Target: barrier-to-autointegration factor from *Aquatica leii* MQARRNISDEPMEDKPTNALPGIGDILSKRMKEQGFEKASQIYGQFLVLNRDYVRFENWMRENFEADRNNATKCYDALDLYFRNFGQK

Binder: a nanobody, numbered sequentially along the chain shown, which serves as the first working design QVQLVESGGGLAKPGGSLRLSCVATGTVSSLDAMGWYRQAPGKDRELVAEINGGGKKHYADSVKGRFTISRDDAKNAVYLQMSDLKSEDTAVYYCNIFNPGEDPDDDDYDEYWGQGTRVTVSS

Here is the predicted structure of the unmutated complex.
């Protein structure tokens, strides 16, 4: 079994969007076309949406044609990242 | 193979109530998350409510306090109790069952959709 990407266990820095679980090359390209090039920008939007799963899922679907698998994997990674880094 | 059958849609007046049901048939050995989406004419399909395998519920802001999602694992069913209906709730409602895989580059997730049930709210 392949381990989960370790984005949630270390600082996000300048990592690209496809460093996030659930975001592959096709989705990353759609994100770049709308000005979202870095994982930190997706995390920023997650925070703007108040870390709400339904808001995040709908945002991903509406803006990037993300499916539920994309959004759920990405949300879970960002939520864990918030728990690891967002409080301190 | 999983097939989803929705029921309970129809015509309601503002302030009224409807209860949507979705029953999964076939091989449903690993349901993880169940949910309801809706699509109004001219709009994108949106997630309205979700209940995961642990029973945690999530709702869109527009339905919080008015809709309640629930599941019955013995019947492989998910329900959406809709109360205080508004004209804005008019849409086709779709049942969704989803089990995310652990790898974003892997095809091992499962997802199923119903055919939809129409809800119309008008006076």
């Amino acid at each position: 079994m392949q381990a989960r990407r370790n984005i949630s266990d270390e600082p996000m820095e300048d990592k690209p969007t496809n460093a996030l679980p659930g975001i592959g090359d096709i989705l990353s390209k759609r994100m770049k076309e709308q000005g979202f090039e870095k994982a930190s920008q997706i995390y920023g939007q997650f925070l703007v949406l108040n870390r709400d799963y339904v808001r995040f899922e709908n945002w991903m679907r509406e803006n990037f044609e993300a499916d539920r698998n994309n959004a759920t994997k990405c949300y879970d990674a960002l939520d864990l990242y918030f728990r690891n880094f967002g409080q301190k | 193979q999983v097939q989803l059958v929705e029921s309970g849609g129809g015509l309601a007046k503002p302030g009224g109530s409807l209860r949507l049901s979705c029953v999964a048939t076939g091989t449903v050995s690993s349901l993880d998350a169940m949910g309801w989406y809706r699509q109004a004419p001219g709009k994108d399909r949106e997630l309205v409510a979700e209940i995961n395998g642990g029973g945690k519920k999530h709702y869109a802001d527009s339905v919080k306090g008015r809709f309640t999602i629930s599941r019955d694992d013995a019947k492989n069913a998910v329900y959406l109790q809709m109360s205080d209906l508004k004209s804005e709730d008019t849409a086709v409602y779709y049942c969704n069952i989803f089990n995310p895989g652990e790898d974003p580059d892997d095809d091992d997730y499962d997802e199923y959709w119903g055919q939809g049930t129409r809800v119309t709210v008008s006076s």

Every structure and every outcome below is computed; nothing here has been tested at the bench.

## Positions 59, 96, 109 and 111

What happens when Y59K in CDR2 is combined with N96G, Y109R and E111I in CDR3?

The combination is predicted to be strongly damaging, and the working design stays as it is. In that design, the binder's N96 hydrogen-bonds to the target's R68, while Y109 hydrogen-bonds to D67 and packs against N69. Y59 and E111 make only slight contact, with D52 and V54 and with R68 respectively. The model finds no dependable placement for the edited binder, so its new contacts cannot be read. One likely contributor is N96G, since glycine has no side chain with which to keep the polar link to R68. The four edits were not separated, so the loss belongs to the group.

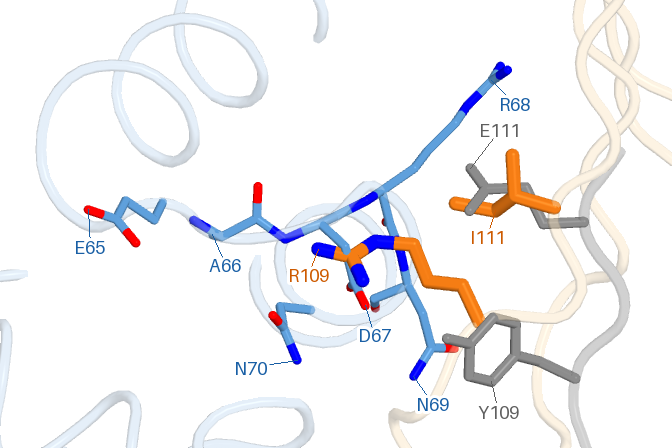
Y109R and E111I laid onto the earlier design's pose, with the old side chains in gray, the new ones in orange and target residues E65, A66, D67, R68, N69 and N70 in blue. In every panel, a dashed line is a polar contact in that particular model; a bond that most other predictions lack is treated as absent in the text.

## Positions 96 and 105

Does the third loop accept N96I together with D105R?

By the score this design is far inferior, and neither edit is kept. N96 again gives up a side chain that hydrogen-bonds to the target's R68. D105 starts out in a salt bridge with the target's R5, near the start of the target chain. With both edits in place, the modelled binder no longer settles reliably on the surface. D105R probably hurts because it swaps an attractive charge for one that repels R5, although N96I changes at the same time and may matter as much.

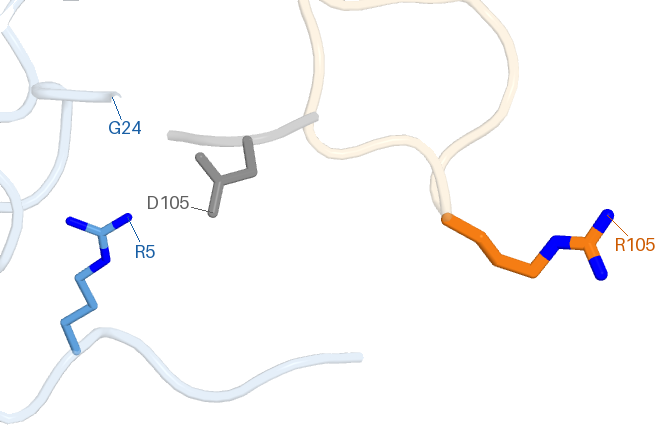
D105R laid onto the earlier design's pose, with target residues R5 and G24.

## Positions 96, 103, 104 and 106

How does CDR3 respond to N96W, D103Y, P104Q and D106E at once?

The modelled interaction gets weaker, by a clear margin though not a drastic one, so the working design is unchanged. Before the edits, N96 hydrogen-bonds to R68 and P104 packs against R5, while D103 and D106 only graze the target's K73. Afterwards the pose is too uncertain to assign contacts. Tryptophan is much bulkier than asparagine, so crowding at position 96 is a possible cause. The contacts cannot show whether D103Y, P104Q or D106E helps, harms or does nothing.

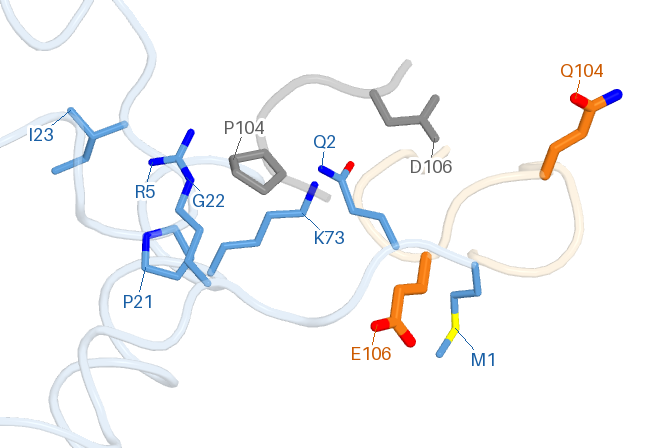
P104Q and D106E laid onto the earlier design's pose, with target residues M1, Q2, R5, P21, G22, I23 and K73.

## Positions 58, 98, 100 and 103

What if H58V in CDR2 is joined by F98E, P100Y and D103L in CDR3?

This set is expected to reduce affinity greatly, and the working design carries on without it. Two of the original residues have substantial contacts: H58 packs against the target's Y53, and F98 lies against R68, N69 and T72. P100 and D103 sit at the edge, making light contact around N69 and K73. No trustworthy pose emerges for the new version. F98E probably costs packing, because a charged, flexible chain replaces a flat aromatic ring, but the other three edits share the result.

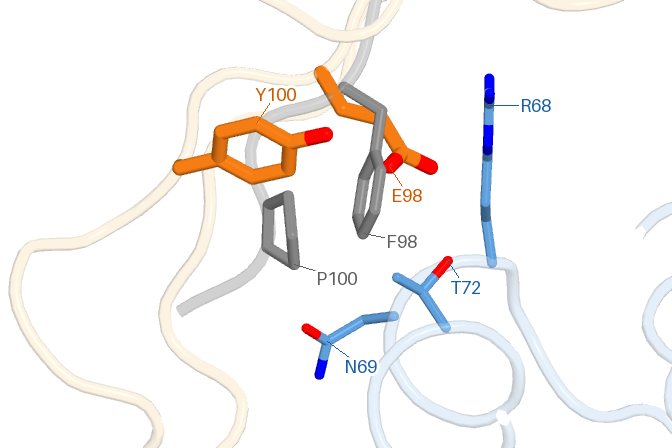
F98E and P100Y laid onto the earlier design's pose, with target residues R68, N69 and T72.

## Positions 59 and 101

Can CDR2 take Y59F while CDR3 takes G101L?

Predicted to be heavily damaging, this pair is dropped. The size of the loss is surprising, because neither original residue does much at the interface: Y59 lightly touches D52 and V54, and G101 lightly touches K73. Y59F removes only a hydroxyl group, whereas G101L adds a whole side chain where there was none. Extra bulk in the loop could be the problem, but that is a guess. The edited pose is unreliable, and the starting contacts do not explain so large a drop.

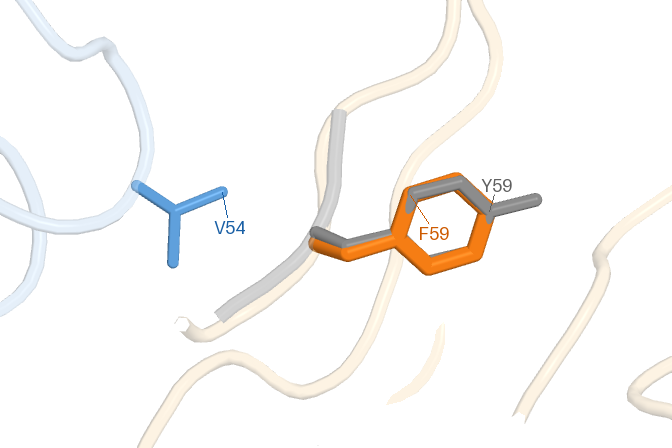
Y59F laid onto the earlier design's pose, with target residue V54.

## Positions 54, 57, 100 and 102

Do G54E and K57T in CDR2, with P100M and E102D in CDR3, change the interface?

They are predicted to be tolerated, with the score about level, so the working design keeps its original residues. This time the pose can be read. G54, K57 and E102 have no steady contact with the target, and neither do their replacements. P100 goes from a light touch on N69 and K73 to real packing, as M100, against T72 and K73. Elsewhere, the unedited P104 loses its packing against R5. The gain and the loss may roughly cancel, which would suit a level result.

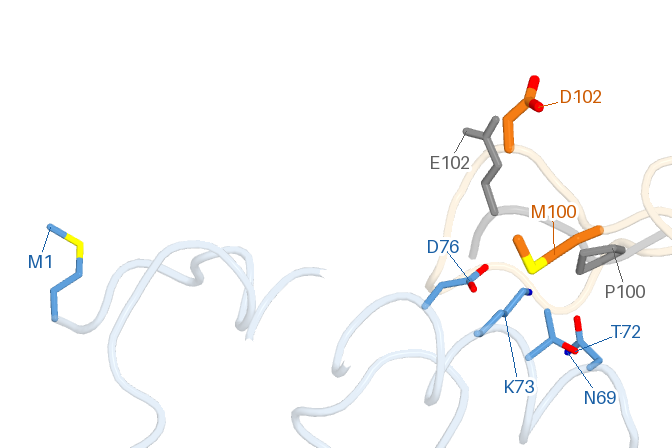
P100M and E102D, with target residues M1, N69, T72, K73 and D76.

## Positions 35, 96, 98 and 104

What do G35Y in CDR1 and N96Y, F98Y and P104R in CDR3 do together?

The modelled interface deteriorates badly, and all four edits are set aside. G35 barely reaches R68, N96 hydrogen-bonds to that same arginine, F98 packs across R68, N69 and T72, and P104 packs against R5. None of these contacts can be confirmed in the edited binder, whose placement is uncertain. P104R brings a positive charge towards the positive R5, a plausible source of repulsion. F98Y keeps an aromatic ring, so this result alone is weak evidence against tyrosine at position 98.

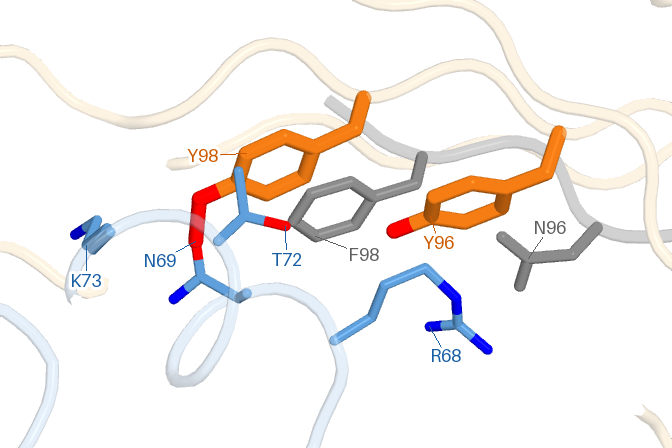
F98Y and N96Y, with target residues R68, N69, T72 and K73.

## Positions 28, 99, 101 and 104

Is there room for V28L in CDR1 alongside N99D, G101N and P104D in CDR3?

Not in this combination: it is inferior by the score, plainly but not hugely, and the working design remains in place. V28 and N99 have no steady contact with the target to begin with. G101 only brushes K73, which leaves P104, packed against R5, as the one edited residue with a firm contact. The new pose is not dependable, so there is no telling whether D104 finds a useful partner. The contacts do not reveal which edit is at fault.

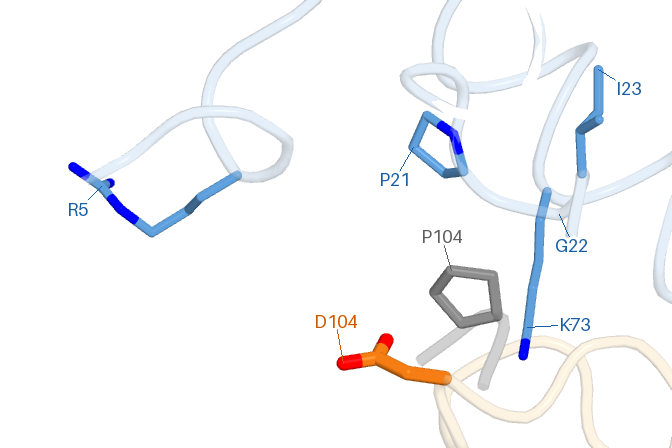
P104D, with target residues R5, P21, G22, I23 and K73.

## Positions 50, 96, 98 and 103

What becomes of the interface with E50W in CDR2 and N96Y, F98E and D103E in CDR3?

It is predicted to suffer severely, and nothing is carried forward. Three of these positions meet at the target's R68: E50 forms a salt bridge with it and also packs against Y53, N96 hydrogen-bonds to it, and F98 packs against it along with N69 and T72. D103 only skims K73. The edited binder has no well-defined pose. E50W probably matters, since tryptophan has no negative charge to pair with R68, yet the other edits disturb the same patch.

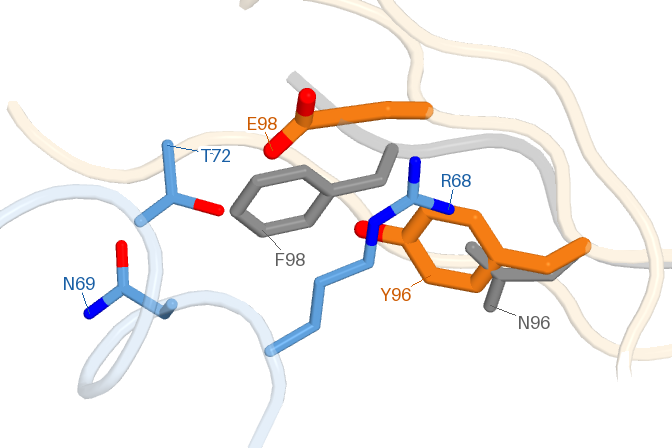
F98E and N96Y laid onto the earlier design's pose, with target residues R68, N69 and T72.

## Positions 50, 58, 98 and 105

Will E50Q and H58R in CDR2 work with F98I and D105G in CDR3?

The prediction is a large loss, so the working design stands. Each original residue has a real job. E50 and D105 form salt bridges with R68 and R5, H58 packs against Y53, and F98 packs against R68, N69 and T72. The model cannot place the new version with confidence. Neither glutamine nor glycine carries a negative charge, so both salt bridges become impossible, which likely contributes. F98I also trades an aromatic ring for a smaller greasy chain, and its share of the loss cannot be separated.

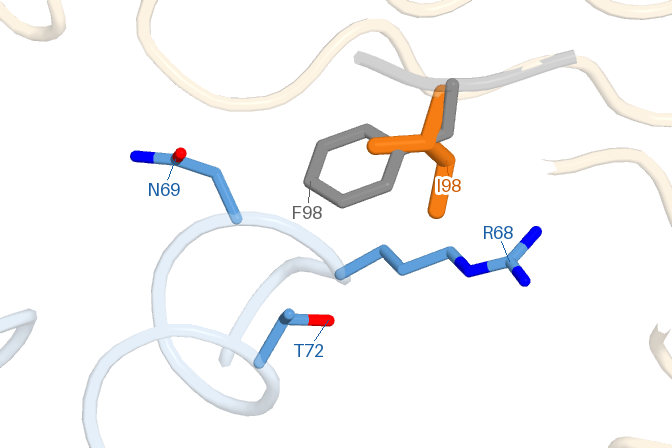
F98I laid onto the earlier design's pose, with target residues R68, N69 and T72.

## Positions 96, 98, 100 and 104

How does CDR3 fare with N96Y, F98Q, P100Q and P104D?

It is expected to bind less well, by a plain margin, and the working design is kept. The edits touch the hydrogen bond from N96 to R68, the packing of F98 on R68, N69 and T72, the light contact of P100 with N69 and K73, and the packing of P104 on R5. What replaces these contacts is unclear, because the pose is uncertain. F98Q probably gives up packing, as glutamine is polar and has no ring, but it is only one of four changes.

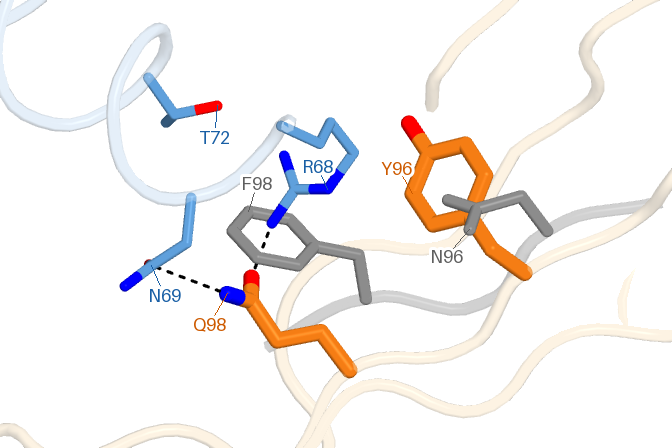
F98Q and N96Y, with target residues R68, N69 and T72.

## Positions 50, 96, 101 and 104

What follows from E50Y in CDR2 with N96W, G101E and P104Q in CDR3?

A steep decline follows by the score, and the edits are discarded. E50 is the working design's charged partner for R68 and also packs on Y53. N96 hydrogen-bonds to R68, P104 packs on R5, and G101 has only a faint contact with K73. No reliable arrangement replaces them. Tyrosine might still pack near Y53, but it cannot form the salt bridge with R68, and that is a likely part of the cost. How much the three loop edits add is unknown.

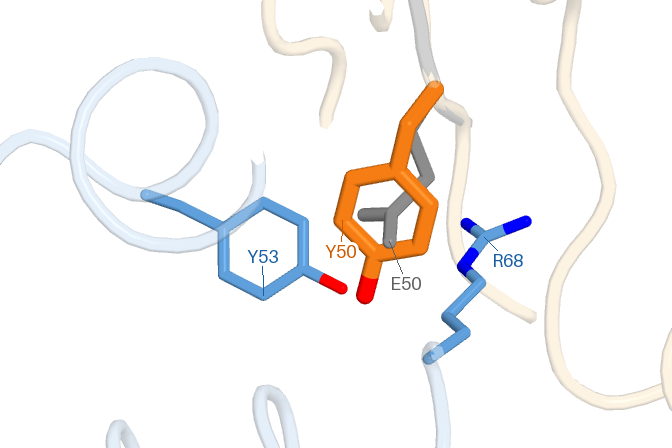
E50Y laid onto the earlier design's pose, with target residues Y53 and R68.

## Positions 28, 98, 103 and 104

Do V28L in CDR1 and F98Y, D103Y and P104D in CDR3 make a better set?

Yes: the modelled interface improves, and all four edits enter the working design. Y98 keeps the packing of F98 on R68, N69 and T72 and adds a hydrogen bond to N69. Y103 turns a light touch on K73 into packing on K73 and D76, plus a hydrogen bond to D76. L28 still has no steady contact, and D104 swaps packing on R5 for a light touch on R4.

Other contacts shift too. D106 gains hydrogen bonds to G22 and N69, while H58 loses its packing on Y53 and Y109 its hydrogen bond to D67. Tyrosine probably suits position 98 because it pairs an aromatic ring with a polar hydroxyl, although the gain belongs to the set.

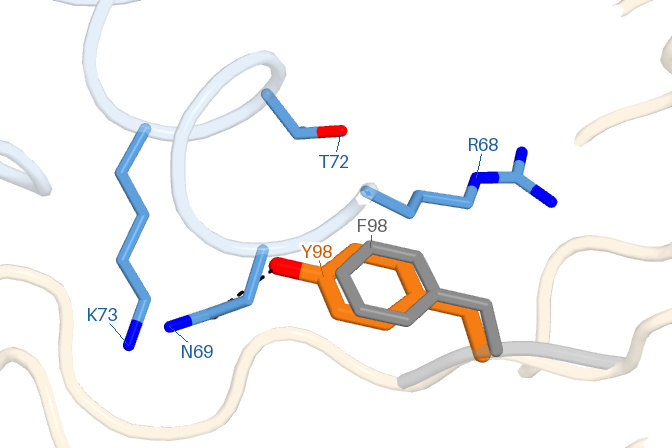
F98Y, with target residues R68, N69, T72 and K73.

## Positions 50, 104, 108 and 111

Can the new working design absorb E50Q in CDR2 plus D104W, D108Q and E111D in CDR3?

It is predicted to lose a great deal, so these edits go no further. E50 packs on Y53 and holds a salt bridge with R68. D108 hydrogen-bonds to K73 through its backbone rather than its side chain, while D104 and E111 lightly touch R4 and R68. The edited pose is not reliable. Removing the charge of E50 is again a likely contributor, since glutamine cannot form a salt bridge, but D104W is also a drastic change and could weigh just as much.

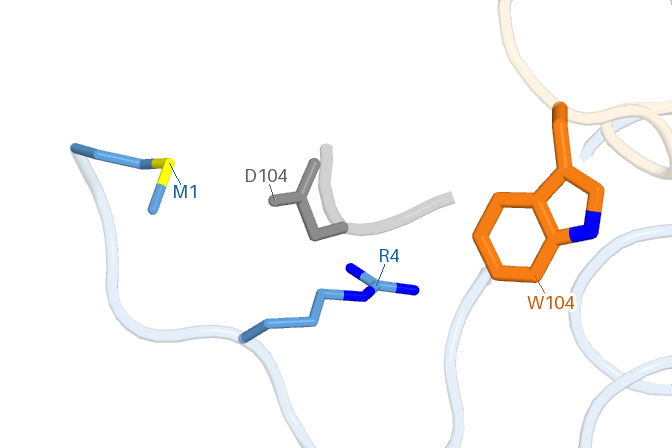
D104W laid onto the earlier design's pose, with target residues M1 and R4.

## Positions 96, 102, 103 and 108

What changes with N96D, E102D, Y103A and D108E, all in CDR3?

The overall prediction hardly moves, and the working design is retained. Underneath, the contacts rearrange. D96 packs on R68 and forms a salt bridge with it, while E50 loses its own salt bridge to that arginine. A103 keeps only a light touch on K73, giving up the packing and hydrogen bond that Y103 had with D76. Several backbone hydrogen bonds to K73 also disappear, while H58 packs on Y53 again and D107 reaches G24 and D25. An acid at position 96 suits the positive R68, and the losses elsewhere may offset that benefit.

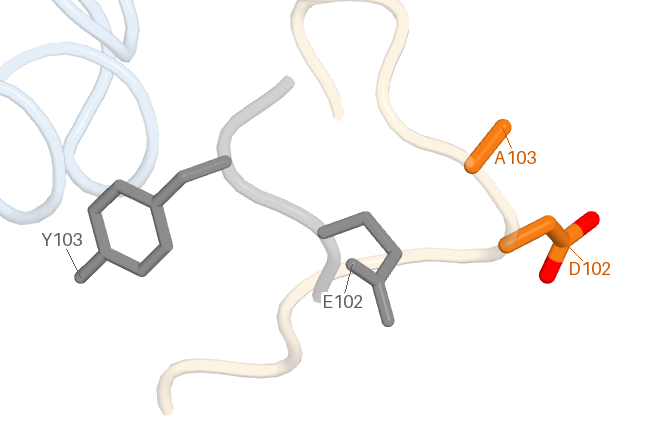
Y103A and E102D, with the old binder laid onto the new pose and no target residue close enough to be drawn.

## Positions 52 and 96

Does N52R in CDR2 pair well with N96E in CDR3?

The pair is predicted to be advantageous, and both edits join the working design. N52 has no steady contact, whereas R52 forms a salt bridge with the target's D76. At position 96, a hydrogen bond to R68 gives way to packing and a salt bridge with the same residue. H58 also packs on Y53 again, and D104 packs on P21, although D106 loses its hydrogen bond to G22. Opposite charges now meet at both edited positions, which probably explains the improvement, but the two edits are not tested apart.

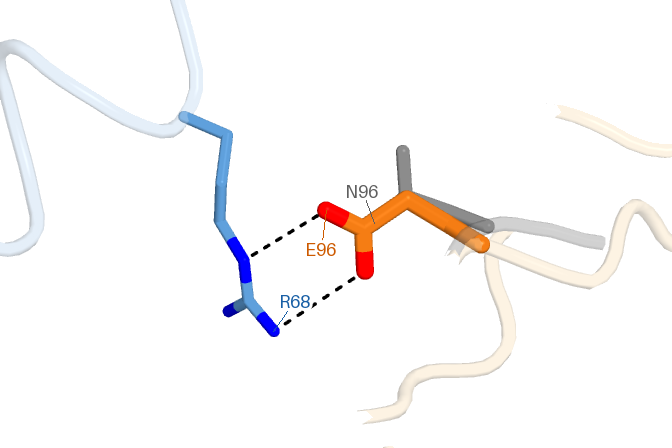
N96E, with target residue R68.

## Positions 32, 53, 54 and 111

What do D32N in CDR1, G53S and G54D in CDR2, and E111D in CDR3 bring?

They bring another predicted improvement, and all four are carried forward. The contacts do not explain why. Positions 32, 53 and 54 have no steady contact with the target before or after. E111 packs on R68, and the shorter D111 barely reaches it. Some backbone hydrogen bonds are even lost, from P100 to K73, from D104 to G22 and from D105 to N69. The benefit may lie in the binder itself rather than in its contacts, but nothing here shows that.

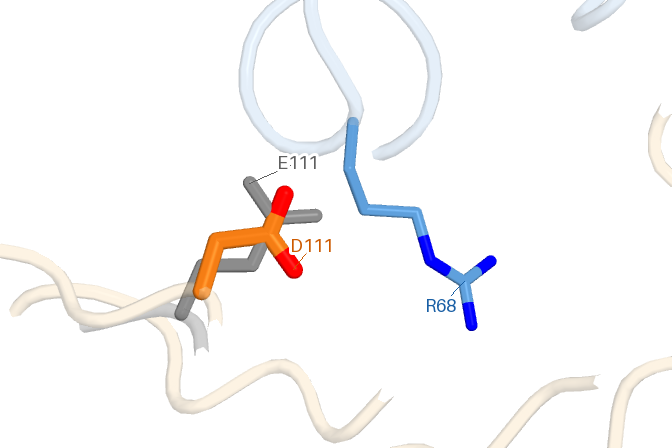
E111D, with target residue R68.

## Positions 58 and 111

Is H58F in CDR2 a good companion for D111E in CDR3?

The two together are inferior by the score, plainly so, and the working design is left alone. Yet the contacts look as good as before or better. F58 packs on Y53 just as H58 does, E111 recovers its packing on R68, and E50 gains a hydrogen bond to Y53. The contacts therefore do not account for the loss. Phenylalanine lacks the polar ring nitrogens of histidine, which may matter, but D111E could equally be responsible.

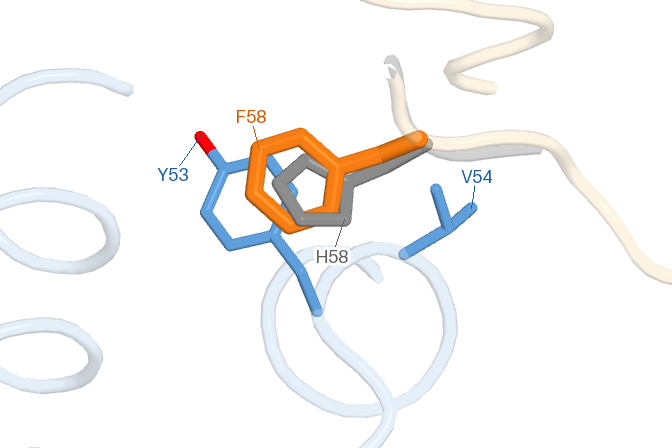
H58F, with target residues Y53 and V54.

## The overall best

The best design is the one that took in D32N, G53S, G54D and E111D on top of the earlier accepted edits. It is predicted to be far superior to the starting binder, with a confidently modelled interface.

Final binder: QVQLVESGGGLAKPGGSLRLSCVATGTLSSLNAMGWYRQAPGKDRELVAEIRSDGKKHYADSVKGRFTISRDDAKNAVYLQMSDLKSEDTAVYYCEIYNPGEYDDDDDYDDYWGQGTRVTVSS

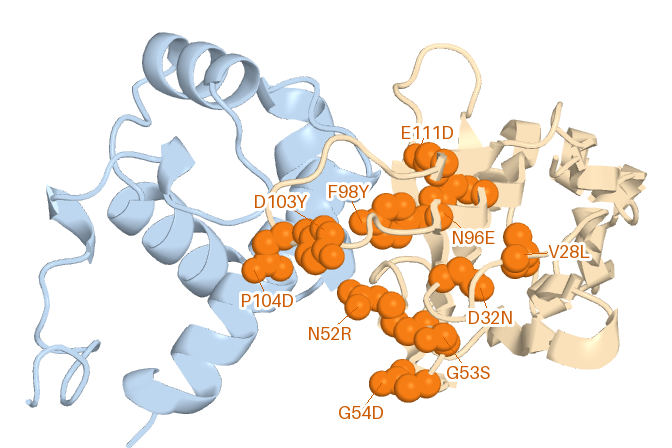
The whole final complex, with the target in pale blue, the binder in pale orange and the side chains that differ from the start as orange spheres.

## What this target wants from a binder

The predictions favor negative charge facing the target's R68. Keep E50: W, Y and Q there appear only in groups that lose heavily. Position 96 also favors an acid. Glutamate arrives with a gain, aspartate comes out level, and G, I, W and Y appear only in losing groups.

Position 98 favors an aromatic side chain over R68, N69 and T72. Tyrosine is in the final design, though it also appears in one losing group, while E, Q and I appear only in losing ones. At position 52, arginine is a promising partner for D76, but it was tried only alongside N96E.

The framework holds much of the rest: L47 packs on Y53, V54 and E57, K64 pairs with D52, D61 pairs with R55, and Y37 meets E57. None of these was edited, so keeping them is the cautious choice. The same goes for H58, since V, R and F all sit in losing groups, and for Y109, where only arginine was tried.

Avoid positive charge at positions 104 and 105, close to R5, and be wary of changing Y59 or G101. Y103, D104 and D111 belong to the best design, yet each of these residues also appears in a losing group, so their value depends on context or remains unproven. Since most edits were tried together, these are leanings to test one at a time.